Target, a DnaA C-terminal domain-containing protein from unclassified Verrucomicrobiota: MAMDRASAYGSEARNVAIWLAWQNSGLTLREIGSMFGGMDYAAVSQRIRRIQKRAATDKKLKRTLEMLNV

Starting design, a 78-residue minibinder: MKKEFLKEVGNILLETSEELVEKIKNGKADVKKYKKFHALIGKFHEILYKTGIFSDEDFEKFLKKYKKIKEILKLVSQ

Modelled complex:
């Protein structure tokens, strides 16, 4: 957790990448977990939920996700 | 949101696709769903290009890797 700051964009950027794959690829949460380094279903769900929550309060992120998901 | 953040999202998507292609070459993945993920990657980077986040040079480097992945997907689908 603390070392995610050493790649500050990487951790959040990875969560956005996971969210995009889930929203746009027709992949199940299990398939996404396998694709993104073997994380389990619950970890994938947590990362997606984190991005959804953050988009509710981060205008720039919300705009970016809307632009990509439309 | 910073240009570098969005570039990193794109890089992660592309790198993930490259890793998956290697698994597909070993006969372990559903090619149909992977093609849809590949299409997402193309759409994402097209948006970065159209919005000025990706330069012409950035987009050309992306396309080289993207097309290589597409050729591999085509071969394993036969």
């Amino acid at each position: 957790m603390a070392m995610d700051r050493a790649s500050a964009y990487g951790s959040e950027a990875r969560n956005v990448a996971i969210w995009l794959a889930w929203q746009n690829s027709g992949l199940t949460l299990r398939e996404i977990g396998s694709m993104f380094g073997g994380m389990d279903y619950a970890a994938v769900s947590q990362r997606i939920r984190r991005i959804q929550k953050r988009a509710a309060t981060d205008k720039k992120l919300k705009r970016t996700l809307e632009m990509l998901n439309v | 949101m910073k240009k570098e953040f969005l570039k990193e999202v794109g890089n992660i998507l592309l790198e993930t696709s490259e890793e998956l292609v290697e698994k597909i070459k070993n006969g372990k993945a559903d090619v149909k769903k992977y093609k849809k993920f590949h299409a997402l990657i193309g759409k994402f980077h097209e948006i970065l290009y159209k919005t000025g986040i990706f330069s012409d040079e950035d987009f050309e480097k992306f396309l080289k890797k993207y097309k290589k992945i597409k050729e591999i997907l085509k071969l394993v689908s036969q």

The site was largely helical and nonpolar. Binder helix 1 lay along target Y9, A13, V16 and A17 and reached M35 and F36. Binder helix 2 ran from target E31 and the S25–L27 loop, past target L20, to target L68. All structures and binding effects described here were computed, not measured. Each candidate was made from the best design so far, called the baseline, and edits always refer to binder residues.

## Candidate 1

In E4Y/T16I/K36T/L40T, the original residues touched target Y9 (faintly), M35 and F36, S25, and L20 and N24, respectively. The variant's predicted affinity decreased. I16 and T36 kept the same partners, while T40 hydrogen-bonded to the backbone of target N24 but left target L20. Losing that nonpolar contact may have outweighed the new bond.

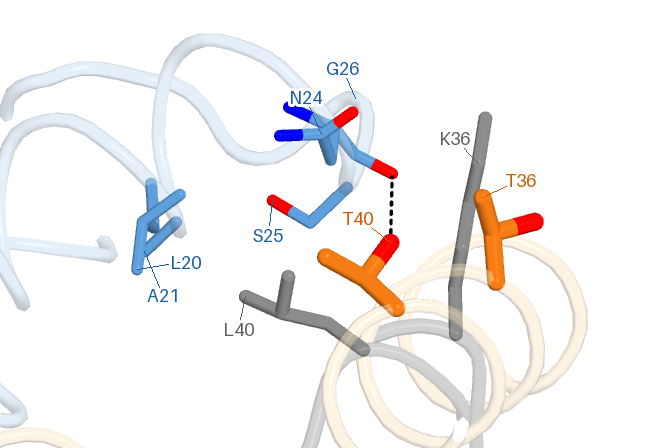
L40T and K36T near target L20, N24 and S25, with old side chains gray, new ones orange and target residues blue. Only one of the repeated predictions is pictured each time, with dashes for its possible hydrogen bonds; some don't hold up in repeat predictions, and the text doesn't count them.

## Candidate 2

M1E/L6F/I12D/K43E replaced I12, which rested on target A13, R14 and A17, M1, which met target L61 and T64, and two marginal residues. Relative to the baseline, the edits seemed to strongly disfavor complex formation in the model. No reliable pose emerged. Burying aspartate against the target's alanines was a plausible cause, though it was not tested alone.

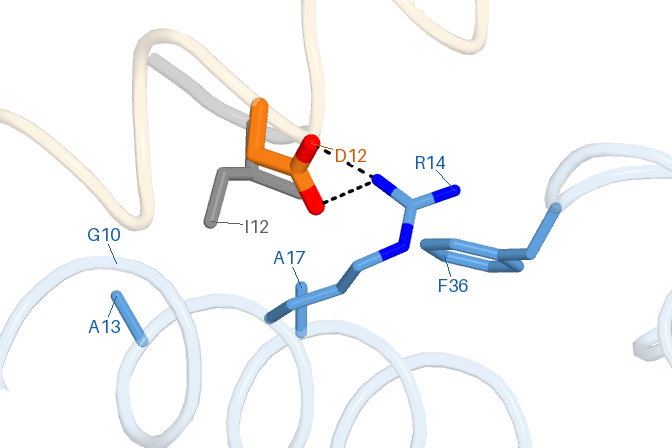
I12D beside target A13, R14 and A17.

## Candidate 3

Before F37D/T51A, F37 contacted target A21, L27, M35 and F36, while T51 grazed target M67. The computed binding verdict was strongly unfavorable. The binder could not be placed with confidence, probably because a carboxylate would shed water on this nonpolar patch without finding a compensating partner.

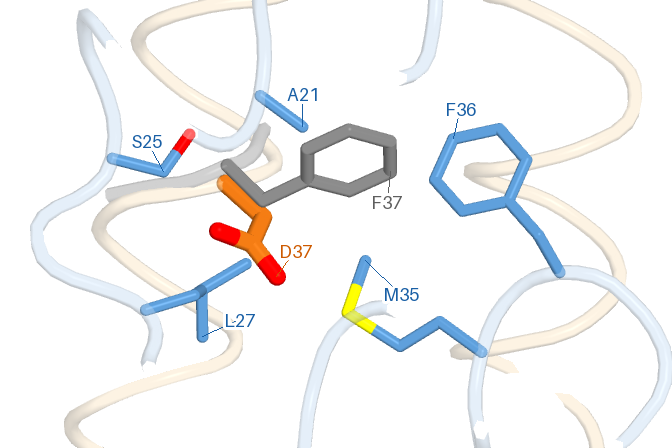
F37D, laid onto the earlier pose, among target A21, L27, M35 and F36.

## Candidate 4

T16V/K33R changed a threonine lying on target M35 and F36 and a lysine that touched target L27 and formed a salt bridge with target E31. The pair appeared to leave predicted affinity higher, and it became the baseline. R33 kept the lysine's contacts and added a hydrogen bond to the backbone of target G26. Binder V16 offered its nonpolar partners a methyl in place of a hydroxyl. Either change could have helped.

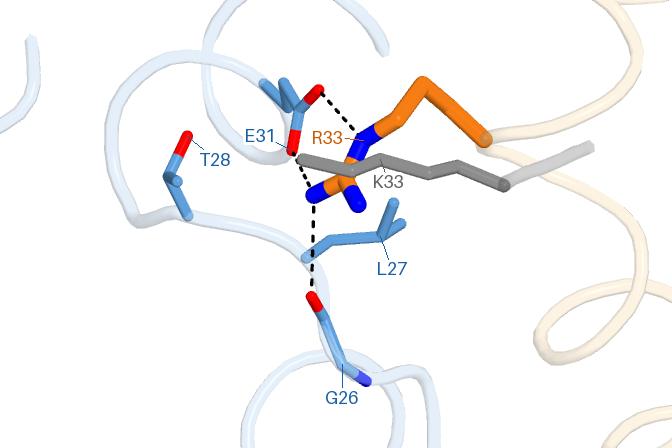
K33R beside target G26, L27 and E31.

## Candidate 5

In V9I/K36R/F37Y/K65R, V9 had covered target A13, V16 and A17, K36 target S25, and F37 target A21 and M35. K65 lay outside the interface. With these edits, the binder's engagement was predicted to be enhanced, and all were carried forward. The partners persisted, and Y37 also reached target S25. Larger side chains may have filled the interface better, but no edit was isolated.

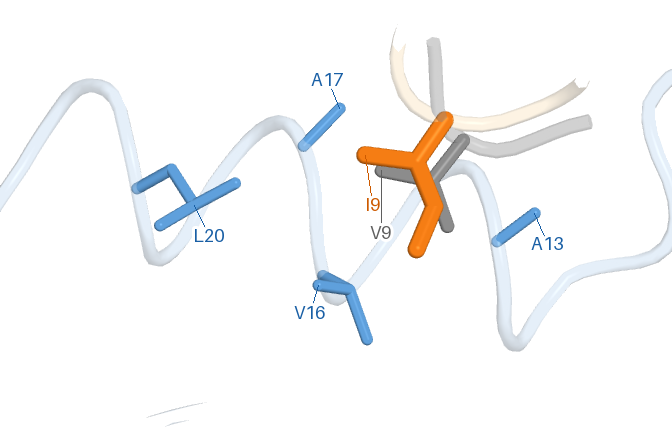
V9I against target A13, V16 and A17.

## Candidate 6

L6V/E60G altered a leucine that brushed target T64 and L68 and a helix 3 glutamate with no lasting contact. When these were introduced, the model showed steady binding, so the baseline stayed. Neither new residue held a target contact, suggesting that little had been at stake.

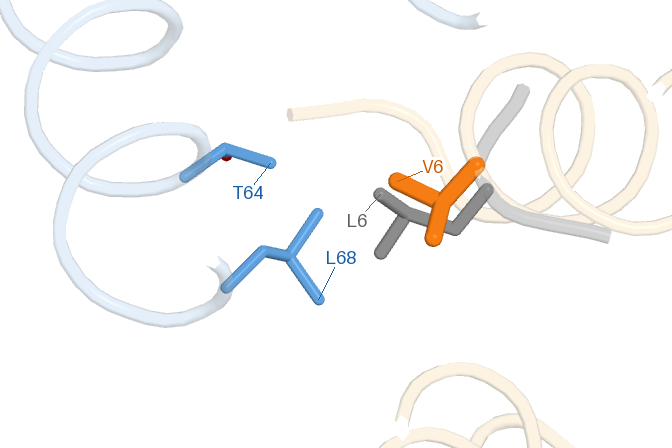
L6V near target T64 and L68.

## Candidate 7

L6V/I47K paired the same leucine edit with replacement of I47, which lay against target M67 and L68. Predicted affinity increased, and this variant became the baseline. V6 now met target L68, and K47 hydrogen-bonded to the backbone of target M67 and N69. Lysine can reach carbonyls exposed at a helix end, which plausibly helped, since L6V had brought no gain in candidate 6.

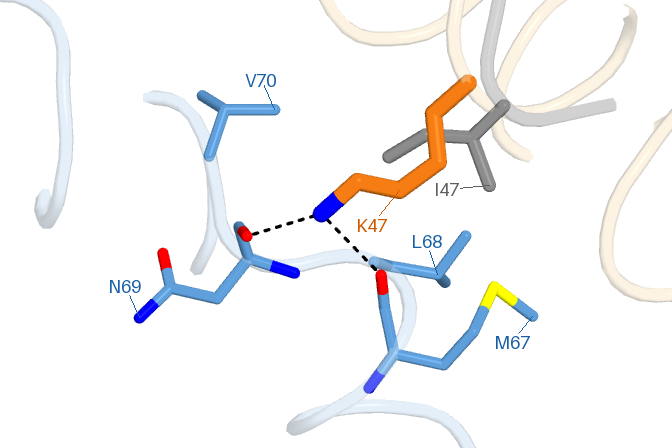
I47K beside target M67, L68 and N69.

## Candidate 8

F44V/K70L removed a ring from target L20 and L68 and changed a noncontacting lysine in helix 3. Relative to the baseline, the pair seemed to favor modelled complex formation, and both edits were kept. V44 only grazed target L68, but binder I9 gained target L68 and binder L40 gained target V70. The smaller residue may have let its neighbors settle, although L70, still off the interface, could have acted indirectly.

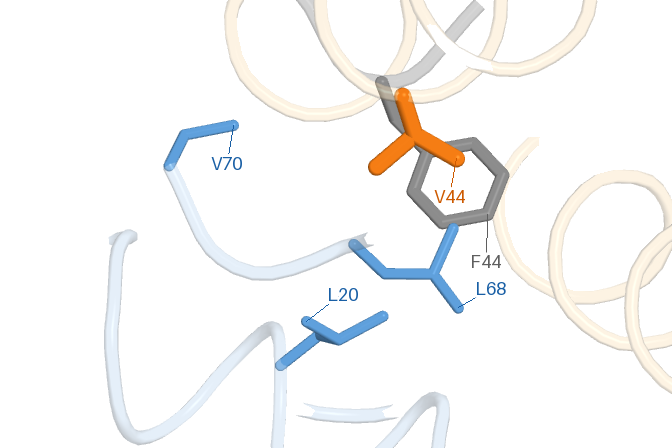
F44V near target L20, L68 and V70.

## Candidate 9

F5W/Y37L changed two aromatics: F5, on target Y9, E12, A13, L61 and T64, and Y37, on target A21, S25 and M35. The predicted binding verdict was unfavorable. W5 gained target V16 but lost target Y9 and L61, and L37 lost target A21. The original rings probably matched these surfaces better.

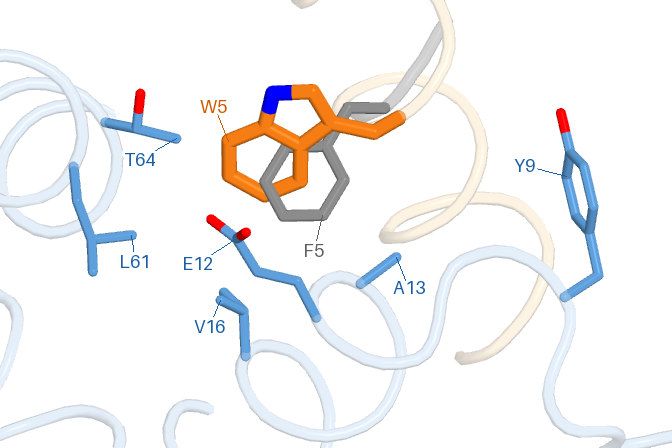
F5W among target Y9, V16, L61 and T64.

## Candidate 10

Before K2N/K47L, K2 skimmed target Y9 and K47 bonded to the backbone of target M67 and N69. The edits appeared to leave computed affinity where it was, and were not kept. N2 hydrogen-bonded to target Y9, while L47 lay on target M67 and L68. These gains may have offset the lost backbone bonds.

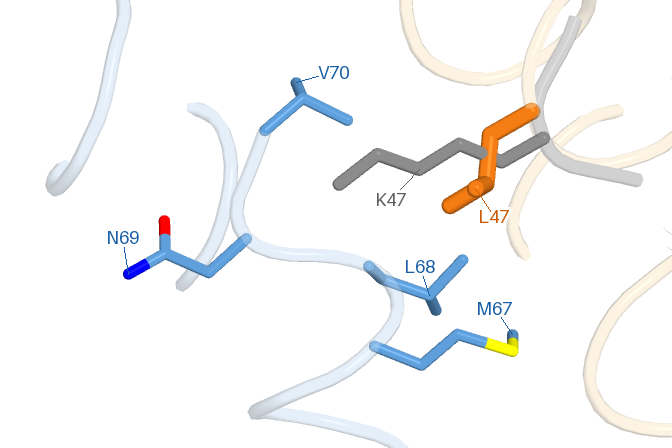
K47L beside target M67, L68 and N69.

## Candidate 11

F5W/I9L/K23R/R36Q revisited F5, between target Y9 and T64. I9 had touched target A13, V16, A17 and L68, K23 target S34 (lightly), and R36 target S25. Once the binder took on these edits, its engagement was expected to be impaired. R23 hydrogen-bonded to target S34, but L9 traded target A13 for L20, and binder I12 lost target A17. A poorer seating of helix 1 may have outweighed the added bonds.

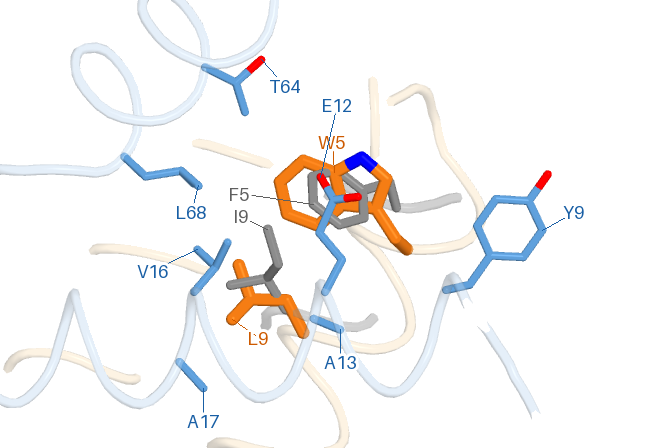
F5W and I9L near target Y9, A13, V16 and A17.

## Candidate 12

R33T/Y34L/R36T/K47S edited helix 2, where R33 held target G26, L27 and E31, Y34 target L27 and M35, R36 target S25, and K47 target M67 and N69. The model showed much looser binding. The salt bridge and the bonds to target G26 and N69 vanished, L34 made no stable contact, and binder Y37 left target A21 and S25. Shortening so many side chains probably loosened both ends of the helix, despite some new contacts.

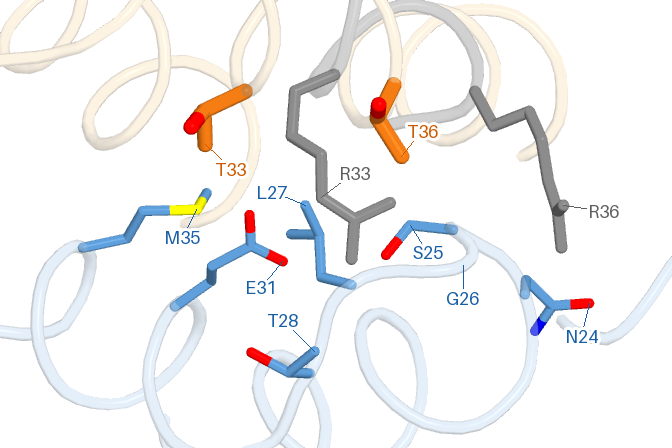
R33T and R36T near target S25, G26, L27, E31 and M35.

## Candidate 13

R36K/L48I made conservative edits to residues that touched target S25 and, faintly, target L68. Predicted affinity was maintained, and the baseline stood. K36 kept target S25 and I48 settled on target L68, while binder K47 lost its bond to target M67. These small changes apparently balanced.

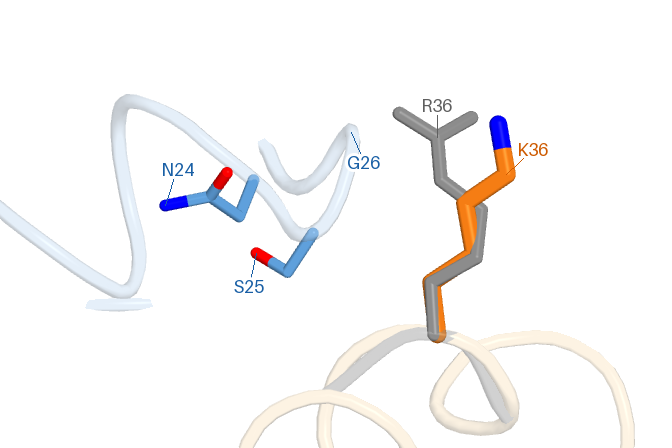
R36K beside target N24, S25 and G26.

## Candidate 14

E8L/R33I replaced E8, on target A13, and R33, on target G26, L27 and E31. The pair seemed to leave modelled complex formation unaffected and was not adopted. I33 still touched target L27 and E31 without the polar bonds, and L8 added target M3 and Y9. The salt bridge thus looked dispensable, at least with extra packing elsewhere.

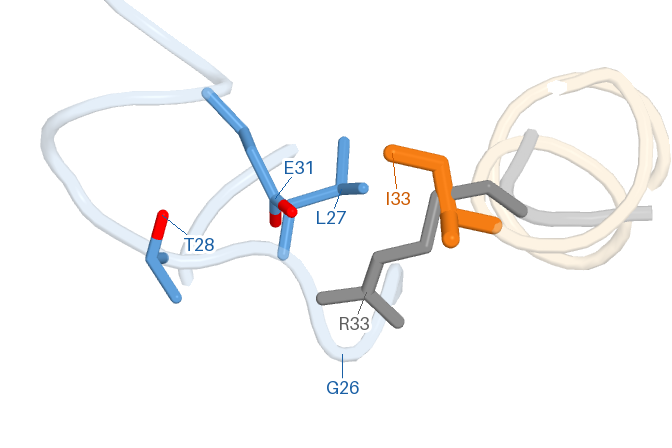
R33I near target G26, L27 and E31.

## Candidate 15

Before I12N/L40V, I12 covered target A13, R14 and A17, and L40 covered target L20, N24 and V70. The computed binding verdict was strongly unfavorable. The binder shifted, with N12 retaining only target R14 and V40 moving to target A21, S25 and M35. A polar residue at one position and a shorter one at the other probably removed packing that had fixed the pose.

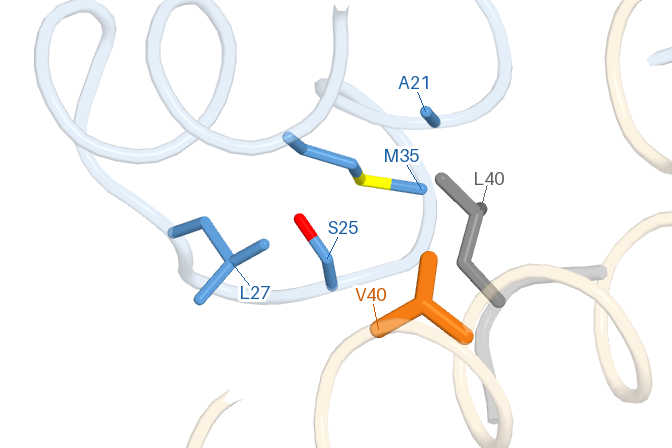
L40V near target A21, S25 and M35, with the old binder laid onto the new pose.

## Candidate 16

K2N/V44F changed residues in only glancing contact with target Y9 and L68, respectively. Predicted affinity appeared to stay where it was, as did the baseline. N2 bonded to target Y9 and F44 regained target L20 and L68, but binder I9 and L40 lost the contacts acquired in candidate 8. This suggested a trade between packing arrangements, with no firm preference for valine.

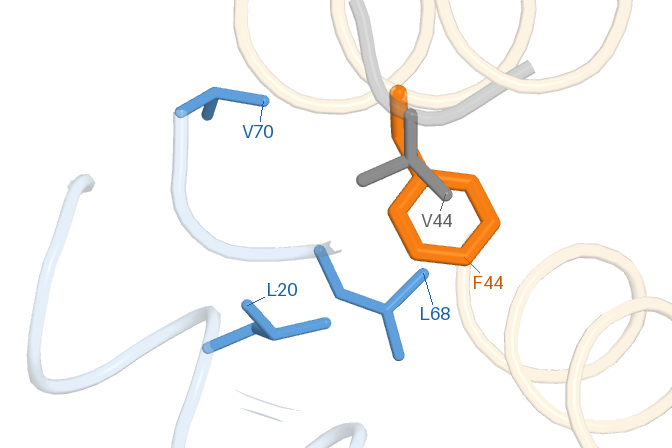
V44F near target L20, L68 and V70.

## Candidate 17

K47Y/I53R replaced the lysine bonded to target M67 and N69 and a loop isoleucine that brushed target M67. With these edits, engagement was predicted to be impaired. Y47 rested on target M67 without the backbone bonds, and R53 found no steady partner. Unlike in candidate 10, little seemed to compensate for the loss.

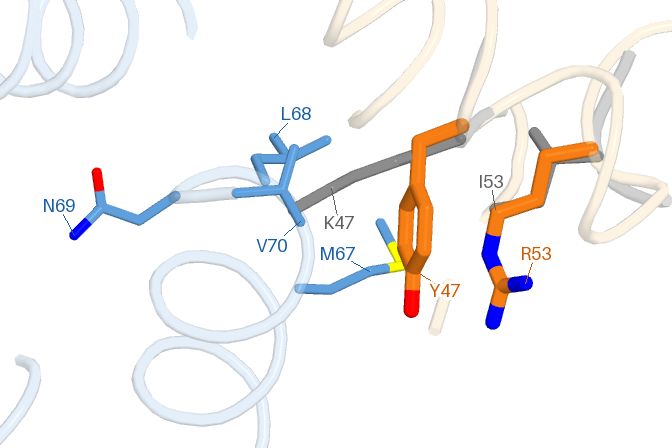
K47Y and I53R near target M67, L68 and N69.

## Candidate 18

M1L/F5Y/I9F/L40F changed the now noncontacting M1 and enlarged F5, I9 and L40, which sat around target Y9, V16 and L20, respectively. The prediction showed far looser binding. No trustworthy pose remained to explain it, though crowding by bulkier rings was a reasonable guess.

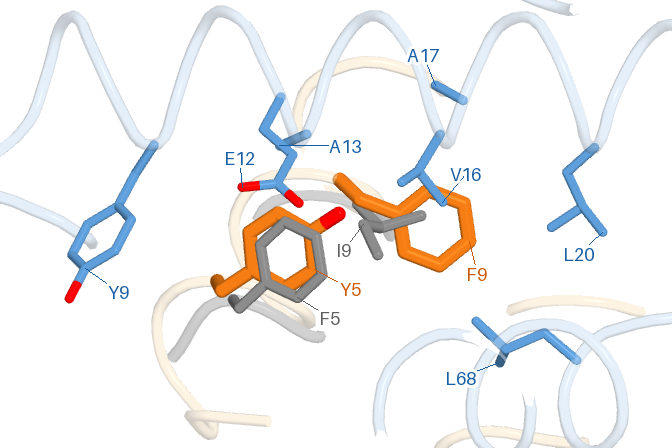
I9F and F5Y among target Y9, A13, V16 and A17.

## What the predictions favored

The best design was candidate 8, with a confidently modelled interface and far better predicted binding than the start. It carried L6V/V9I/T16V/K33R/K36R/F37Y/F44V/I47K/K65R/K70L.

Final sequence: MKKEFVKEIGNILLEVSEELVEKIKNGKADVKRYKRYHALIGKVHEKLYKTGIFSDEDFEKFLKRYKKILEILKLVSQ

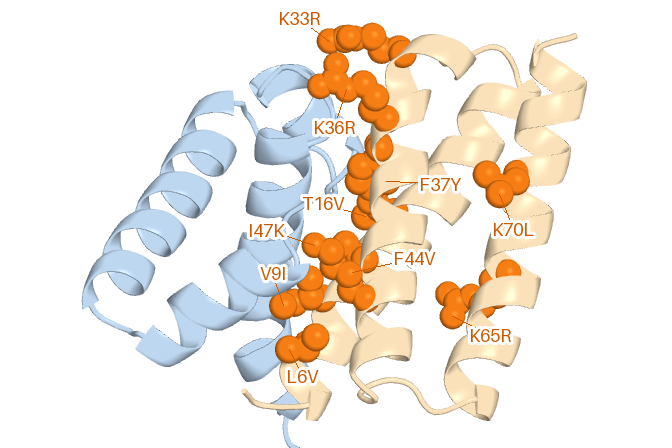
The final complex, with the target pale blue, the binder pale orange and side chains that differ from the start as orange spheres.

Because edits came in groups, preferences at single positions remained inferences. On binder helix 1, the predictions favored closely fitted nonpolar residues: F5, I9 and I12 over the surface around target A13 and A17, and valine at position 16 against target M35 and F36. On helix 2, they favored an aromatic at 37, facing target A21 and M35, and leucine at 40, facing target L20.

At the edges, binder R33 and K47 supplied long hydrogen-bond donors for the target's backbone, although aliphatic replacements were tolerated alongside gains elsewhere. Binder position 36 accepted lysine or arginine, and 44 valine or phenylalanine. The predictions argued against combinations that put polar residues at 12, aspartate or leucine at 37, larger rings at 5 or 9, or a differently sized residue at 40, and against shortening several helix 2 contacts at once.